Side-chain requirements for a minibinder against a LysR substrate-binding domain

A site built from both strands and helices poses a double chemical problem: a binder must cover nonpolar side chains while supplying hydrogen bonds to any polar groups that it shields from water. Here the site lay on a LysR substrate-binding domain-containing protein from Gammaproteobacteria, and variants of a 64-residue minibinder were each compared with the current lead. All structures and effects on binding were computed, and none was measured.

Target sequence: MARAPQLETELHHGMSGSVLNRIEQGDLDVGFYLSPPGQGPGLEREQGHETLAWRELTHFDYHVIAPAGWEKRLIDTRWEHLATLPWIVTPQDSAHHRLLKQALAKSGAMPNRVAQVDQEACMLDLVRAGVGLSLARDALAMAERQESGLAVADNIRLPCALSFIWRHDSAAEPTVNAALSTLDEVWPHRLD

Starting binder: MSPRRREPSEVIDDPYFRPFVVTLAPGGGRLRLAPASSFVDYGEEYDPARGRITVWINYDEPAR

Folding the sequences together gives this model.
């Protein structure tokens, strides 16, 4: 397929944390970002994010998933206990890592890390293989419980939001404007 | 349940697996975009009759 000479598109894989910096620095134009609801790119630990704009698209929960057979270890559990179990984590810049770190911060605990993976599918493979716990979004956790028999900690939920991020001063650029114009069609604002 | 890939005209009620389709007008520019997920199908289509490029991204479910 022929491409217009003045028009380029690039898809960049990366962890959500590095996405903010790369958008701010001009290495990316737009990106999707995961955070606790209401925070967007304004996570207070990131300097210089006042130049970023965002729109929350939707909300979902993360659940703690565990290998089949661990159900009794998870009944009425607490983050302090979960931290002592083996965890499959993601790289430090990832939303998954930040969400887990924030959940454990109240107890002062650090997770007992036994594996690190950089993709959600790899994380699921390790949980299915009996390696340890991890976080999974609600649709995925429920599907894995039903289809693979994975255990889920029923009393633990981490609320999360999916947001779209761009530089505040870039909204009028034709490519960014086109992306922004699409958002309401894809994630209609909404029922609640 | 979401399939691994959906056409842009399909709508599903799953926040992660909705297709994201952007039609870029002629004379546009660069759009460097980061997805939220590790599994993303990326495609582009050029419509010479309208001088338009459509970019779409599917957020697939994890591999089994």
């Amino acid at each position: 397929m022929a491409r217009a000479p003045q028009l380029e598109t690039e898809l960049h894989h990366g962890m959500s944390g590095s996405v903010l910096n790369r958008i701010e620095q001009g290495d990316l134009d737009v990106g999707f970002y995961l955070s606790p609801p209401g925070q967007g790119p304004g996570l207070e630990r990131e300097q210089g994010h006042e130049t970023l704009a965002w729109r929350e698209l939707t909300h979902f929960d993360y659940h703690v998933i565990a290998p089949a057979g661990w159900e009794k270890r998870l009944i009425d559990t607490r983050w302090e206990h979960l931290a002592t179990l083996p965890w499959i984590v993601t790289p430090q810049d990832s939303a998954h890592h930040r969400l887990l770190k924030q959940a454990l911060a109240k107890s002062g605990a650090m997770p007992n890390r036994v594996a690190q993976v950089d993709q959600e599918a790899c994380m699921l493979d390790l949980v299915r293989a009996g390696v340890g716990l991890s976080l999974a979004r609600d649709a995925l956790a429920m599907a894995e419980r039903q289809e693979s028999g994975l255990a889920v900690a029923d009393n633990i939920r981490l609320p999360c939001a999916l947001s779209f991020i761009w530089r505040h001063d870039s909204a009028a650029e034709p490519t960014v404007n086109a992306a922004l114009s699409t958002l309401d069609e894809v994630w209609p604002h909404r029922l609640d | 349940m979401s399939p691994r890939r959906r056409e842009p005209s399909e709508v599903i009620d799953d926040p992660y697996f909705r297709p994201f389709v952007v039609t870029l007008a002629p004379g546009g520019g660069r759009l460097r975009l980061a997805p939220a997920s590790s599994f993303v199908d990326y495609g582009e289509e050029y419509d010479p009759a309208r001088g338009r490029i459509t970019v779409w991204i599917n957020y697939d479910e994890p591999a089994r």

1. The first variant had leucine in place of Pro35, which lay in the binder's second strand against target His13. It looked like neither a better nor a worse binder in the predictions and was set aside. The pose shifted, and leucine met target Leu11 and Phe32 and formed a backbone hydrogen bond with His12, evidently to no net advantage.

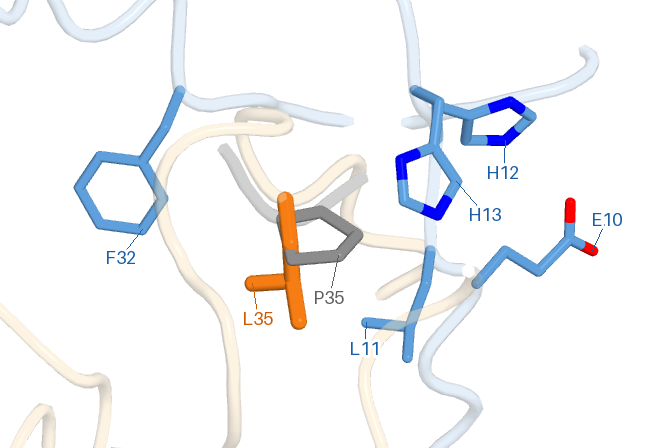
Leucine (orange) in place of binder Pro35 (gray), with target Leu11, His12, His13 and Phe32 (blue). Throughout, dashed lines are the polar contacts of just the one model drawn; a bond that most other predictions lack is treated as absent in the text.

2. Phenylalanine was put in place of Arg18, a first-strand residue that rested on target Val186 and Trp187 and hydrogen-bonded to the Val186 backbone. In the modelled complex, the variant bound less favorably than the current lead. No reliable pose emerged, but the inability of phenylalanine's side chain to donate that hydrogen bond may have mattered.

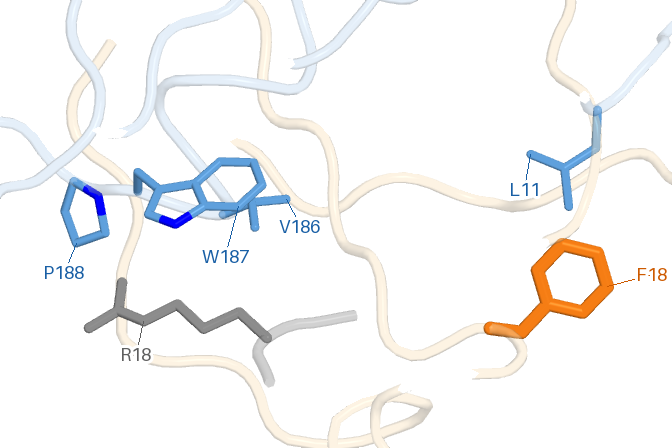
Phenylalanine in place of binder Arg18, overlaid on the earlier pose beside target Val186 and Trp187.

3. Leucine was tried in place of Ala34, which touched target Val19 from the second strand and paired with the backbone of Val30 and Phe32. Predicted binding was weaker. The variant could not be placed with confidence, so crowding of the paired strands by the larger side chain remained only a plausible explanation.

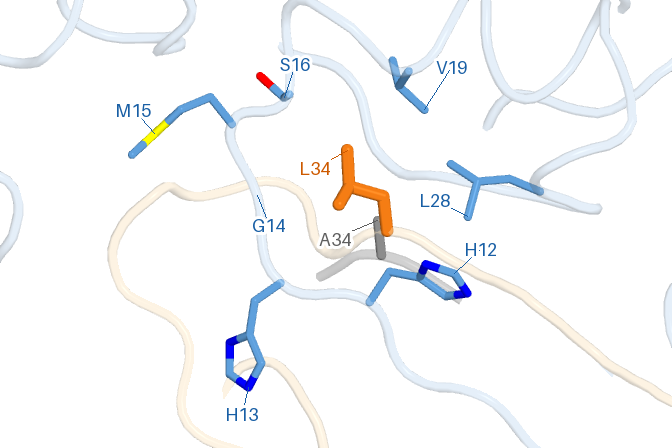
Leucine in place of binder Ala34, with target His12, Val19 and Leu28.

4. This variant combined methionine in place of Phe20, valine in place of Arg32 and methionine in place of Tyr59. First-strand Phe20 had lain among target Phe32, Phe164, Ala179, Thr182 and Leu183, and loop residue Tyr59 also touched target Phe32. Second-strand Arg32 had formed a salt bridge with target Asp29 and a hydrogen bond to the Gly26 backbone. The replacements reduced predicted affinity, and the pose was uncertain. Loss of aromatic packing or of the salt bridge could have been responsible, but the effects were not separable.

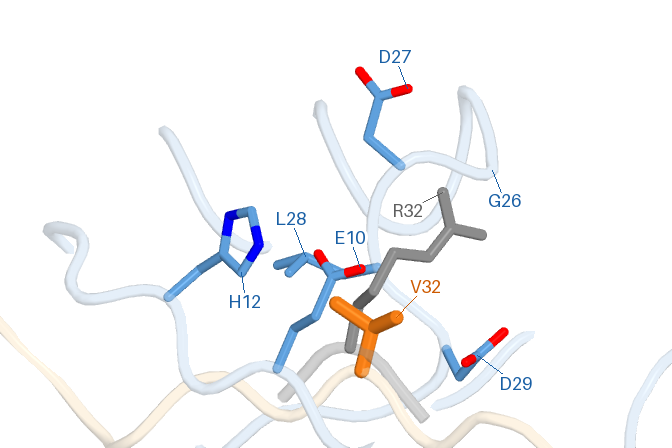
Valine in place of binder Arg32, with target Glu10, Gly26, Leu28 and Asp29.

5. Isoleucine was put in place of Pro35, the second-strand neighbor of target His13. The variant was predicted to be a tighter binder and became the current lead. Isoleucine lay against target Leu11 and made a backbone hydrogen bond with His12. Proline lacks the amide hydrogen used in strand pairing, but leucine had supplied it without benefit, so the gain may have depended on isoleucine's beta-branched shape, which suits strands.

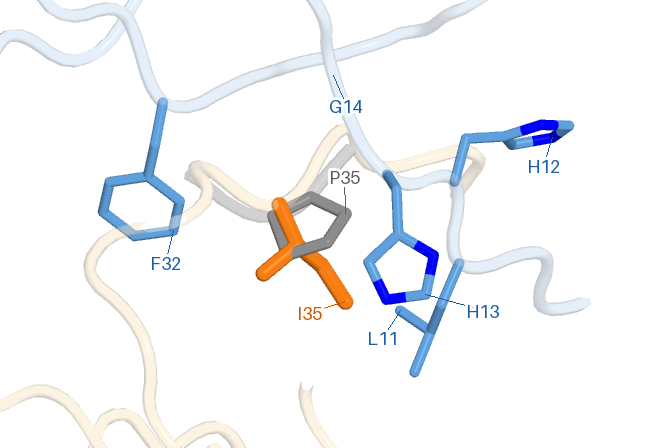
Isoleucine in place of binder Pro35, with target Leu11, His12 and His13.

6. Aspartate was introduced in place of Phe39, a loop residue with no persistent target contact. The variant looked like a far better binder in the predictions and became the current lead, retaining Ile35. Aspartate hydrogen-bonded to the side chain of target Ser16 and the backbones of Ser16 and Ala95, and touched Leu34 and Ser94. A carboxylate probably suited this spot because helices began there, leaving backbone amides free to donate bonds. The pose also shifted, giving binder Arg4 a salt bridge with target Glu120 while bringing it near the like-charged Arg137.

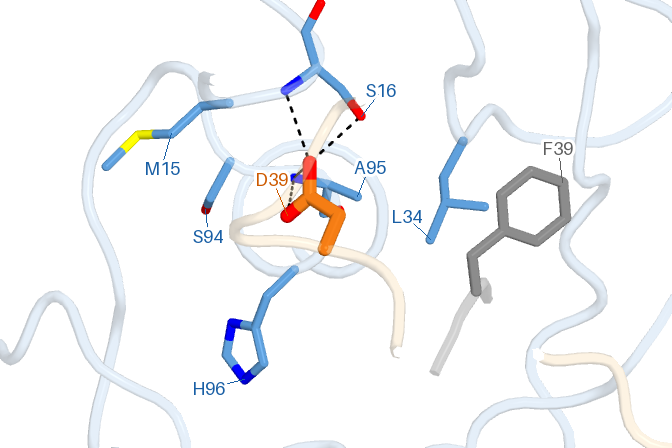
Aspartate in place of binder Phe39, with the old binder overlaid on the new pose beside target Ser16, Leu34, Ser94 and Ala95.

7. Methionine was tried in place of Gly28, a loop residue that only grazed target Pro174 and Thr175. In the modelled complex, the variant bound about as favorably as the current lead, which was kept. Methionine settled against both residues, and the backbone of binder Val21 bonded to target Thr182. The loss of a salt bridge between binder Asp41 and target Arg137 may have offset these gains.

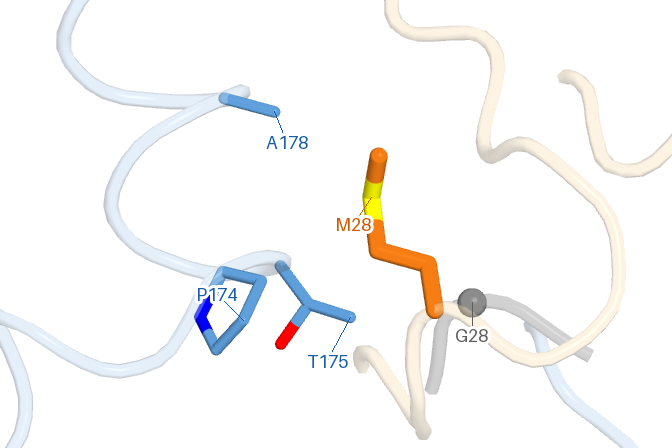
Methionine in place of binder Gly28, with target Pro174 and Thr175.

8. Leucine was put in place of Val40, a loop residue resting on target Leu34. Predicted binding was much weaker. Leucine kept that contact and also reached target Leu162, while binder Ser37 lost a hydrogen bond to the backbone of target Gly14. Other contacts were gained, however, and the changes did not account for so large a decline.

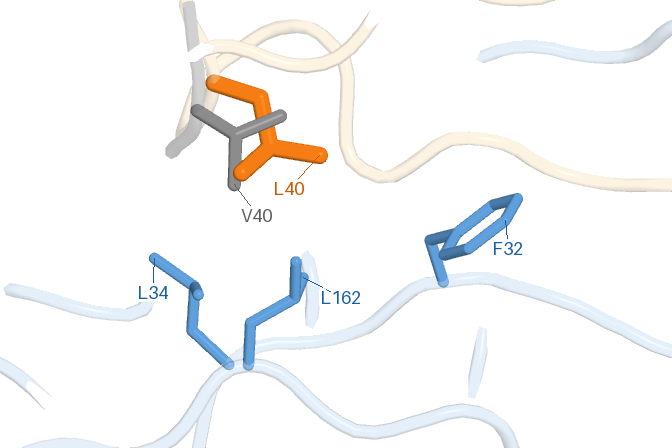
Leucine in place of binder Val40, with target Phe32, Leu34 and Leu162.

9. This variant carried histidine in place of Leu31, tyrosine in place of Asp41 and asparagine in place of Tyr46. Second-strand Leu31 had paired with the backbone of target Glu8 and Glu10 and touched Val30, Thr175 and Val176. In the third strand, Asp41 had bridged to target Arg137 near Glu120, and Tyr46 had lain along target Thr9, Glu10 and Leu11. The replacements greatly reduced predicted affinity. The binder adopted a different pose, with His31 paired to target Gln6 and Glu8, Tyr41 scarcely engaged and Asn46 without a lasting contact. Removing nonpolar anchors may have let the strand slip out of register, although no single replacement could be blamed.

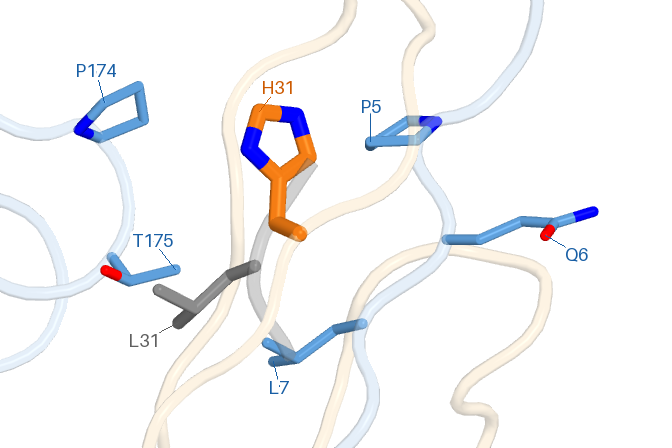
Histidine in place of binder Leu31, with the old binder overlaid on the new pose beside target Gln6, Pro174 and Thr175.

10. Valine was tried in place of Tyr46, which covered target Thr9, Glu10 and Leu11 and hydrogen-bonded to the Thr9 backbone. The variant was predicted to be a much looser binder than the current lead. Valine made no sustained contact, and binder Leu24 lost touch with target Thr9. Like asparagine, valine was probably too short to span the distance that tyrosine's ring and hydroxyl had covered.

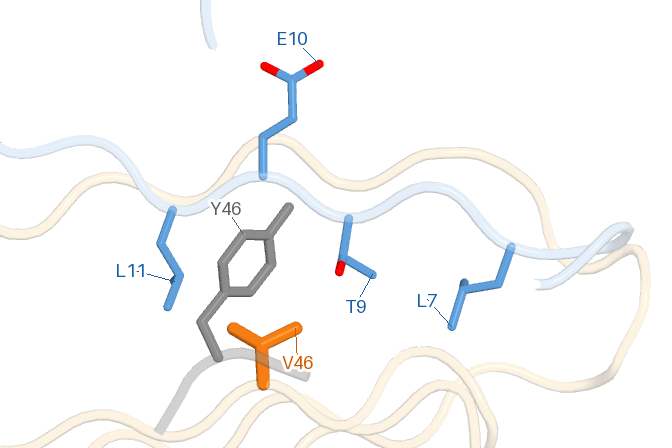
Valine in place of binder Tyr46, with target Thr9, Glu10 and Leu11.

11. Phenylalanine was put in place of Glu44, a third-strand residue that touched target Leu11 and hydrogen-bonded to His13. The variant looked like a far worse binder in the predictions. No dependable pose was available to show why, although a bulky ring unable to accept the histidine's hydrogen bond was a reasonable suspect.

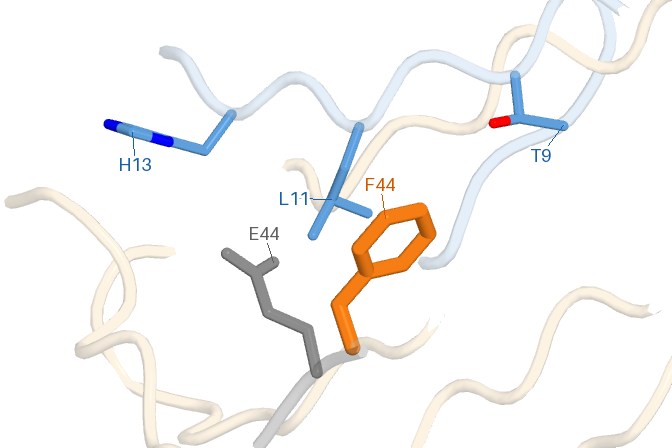
Phenylalanine in place of binder Glu44, with target Thr9, Leu11 and His13.

12. Leucine was introduced in place of Ser38, a loop residue that paired with the backbone of target Gly14 and touched Met15. In the modelled complex, the variant bound far less favorably than the current lead. Leucine contacted target Met15, Thr90 and Asp118, but binder Ser37 and Asp39 lost hydrogen bonds to the backbones of target Gly14 and Ser16, respectively. The added bulk probably disturbed the loop's polar network.

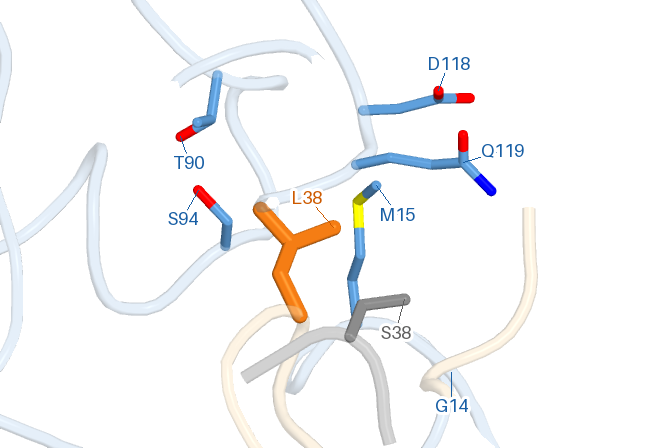
Leucine in place of binder Ser38, with target Gly14, Met15, Thr90 and Asp118.

13. This variant combined methionine in place of Gly28, leucine in place of Val40 and threonine in place of Tyr59, all in loops. Gly28 had brushed target Pro174 and Thr175, Val40 had touched target Leu34, and Tyr59 now lay on target Thr58. Predicted binding was stronger, and all three replacements passed into the current lead. Methionine lay against target Pro174 and Thr175, leucine against Leu34 and Leu162, and threonine against Thr58. Binder Pro3, Val21 and Val22 gained contacts, while Arg4 and Asp41 lost their salt bridges. Because Met28 alone had been neutral and Leu40 alone strongly unfavorable, either Thr59 or an interplay among the replacements presumably produced the gain; the contacts did not settle which.

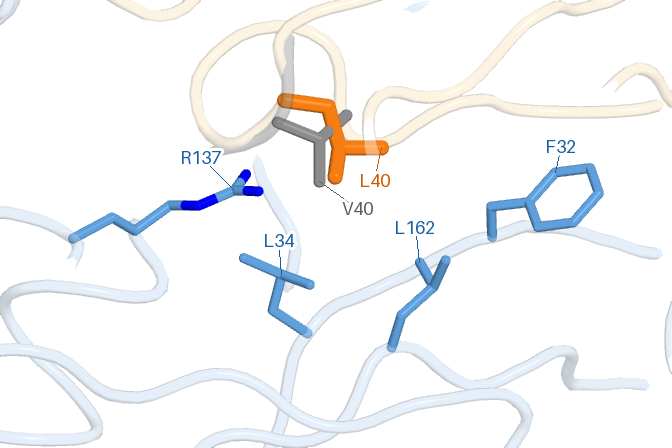
Leucine in place of binder Val40, with target Phe32, Leu34, Arg137 and Leu162.

14. Arginine in place of Pro3 was combined with proline in place of Ala25 and tryptophan in place of Tyr42. In the binder's loops, Pro3 had touched target Glu120 and Ala25 had skimmed target Glu8, while third-strand Tyr42 lay on target His13. The replacements were roughly neutral for predicted affinity and were not retained. Arginine formed a salt bridge with target Glu120, and the other two positions kept their partners. Contacts lost by binder Val21, Val22 and Ser37 may have cancelled any benefit.

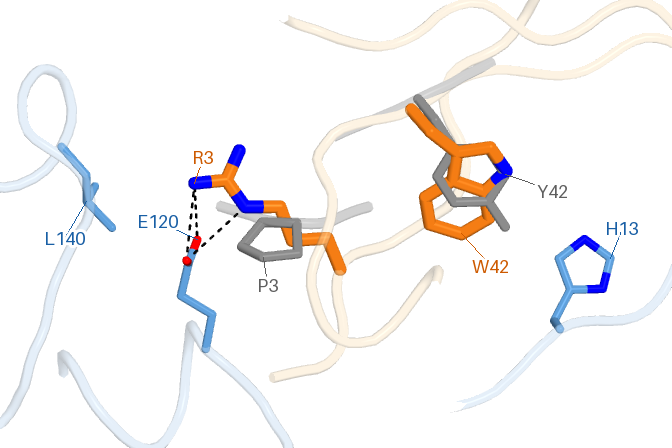
Arginine in place of binder Pro3 and tryptophan in place of Tyr42, with target His13, Glu120 and Leu140.

15. Glutamate was put in place of Arg50, a loop residue without a stable partner on the target. The variant was predicted to bind on par with the current lead and was not adopted. Glutamate found no partner either, which probably explained why reversing the charge mattered so little.

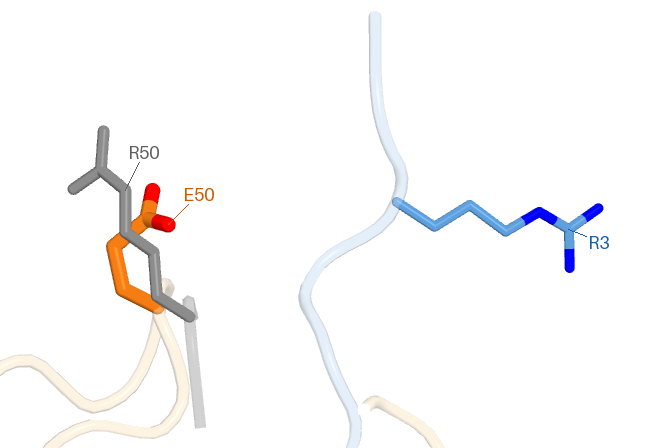
Glutamate in place of binder Arg50, with target Arg3.

The best design was variant 13, which differed from the start by Met28, Ile35, Asp39, Leu40 and Thr59. It was predicted to bind far better than the starting binder, and its interface was modelled with confidence.

Final binder: MSPRRREPSEVIDDPYFRPFVVTLAPGMGRLRLAIASSDLDYGEEYDPARGRITVWINTDEPAR

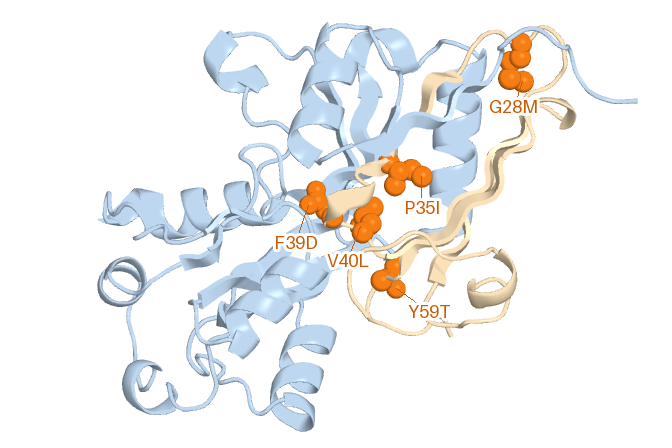
The final complex, with the target pale blue, the binder pale orange and the side chains that differ from the start as orange spheres.

Overall, the predictions favored a binder whose second strand, from Leu31 to Ala36, paired with the target backbone along both Glu8 to Gly14 and Asp29 to Phe32. Within that strand they preferred a small residue at position 34 and beta-branched isoleucine at 35. In the following loop they preferred a small serine at 38 and a carboxylate at 39, facing target Ser16 and Ala95. On the flanks they favored side chains that both packed and hydrogen-bonded: Arg18 against target Val186, Glu44 against target His13, and Tyr46 against target Thr9.

The binder's aromatic Phe20, aliphatic Leu31 and cationic Arg32 also carried much of the modelled interface, although they were replaced only in combinations. Met28, Leu40 and Thr59 were favored as a set, whereas position 50 tolerated either charge. The predictions argued against leucine at 34 or 38, leucine at 40 on its own, phenylalanine at 18 or 44, and a short side chain at 46. Added nonpolar contact was not by itself enough for this target, and the favored designs preserved the strand pairing and the hydrogen bonds around it.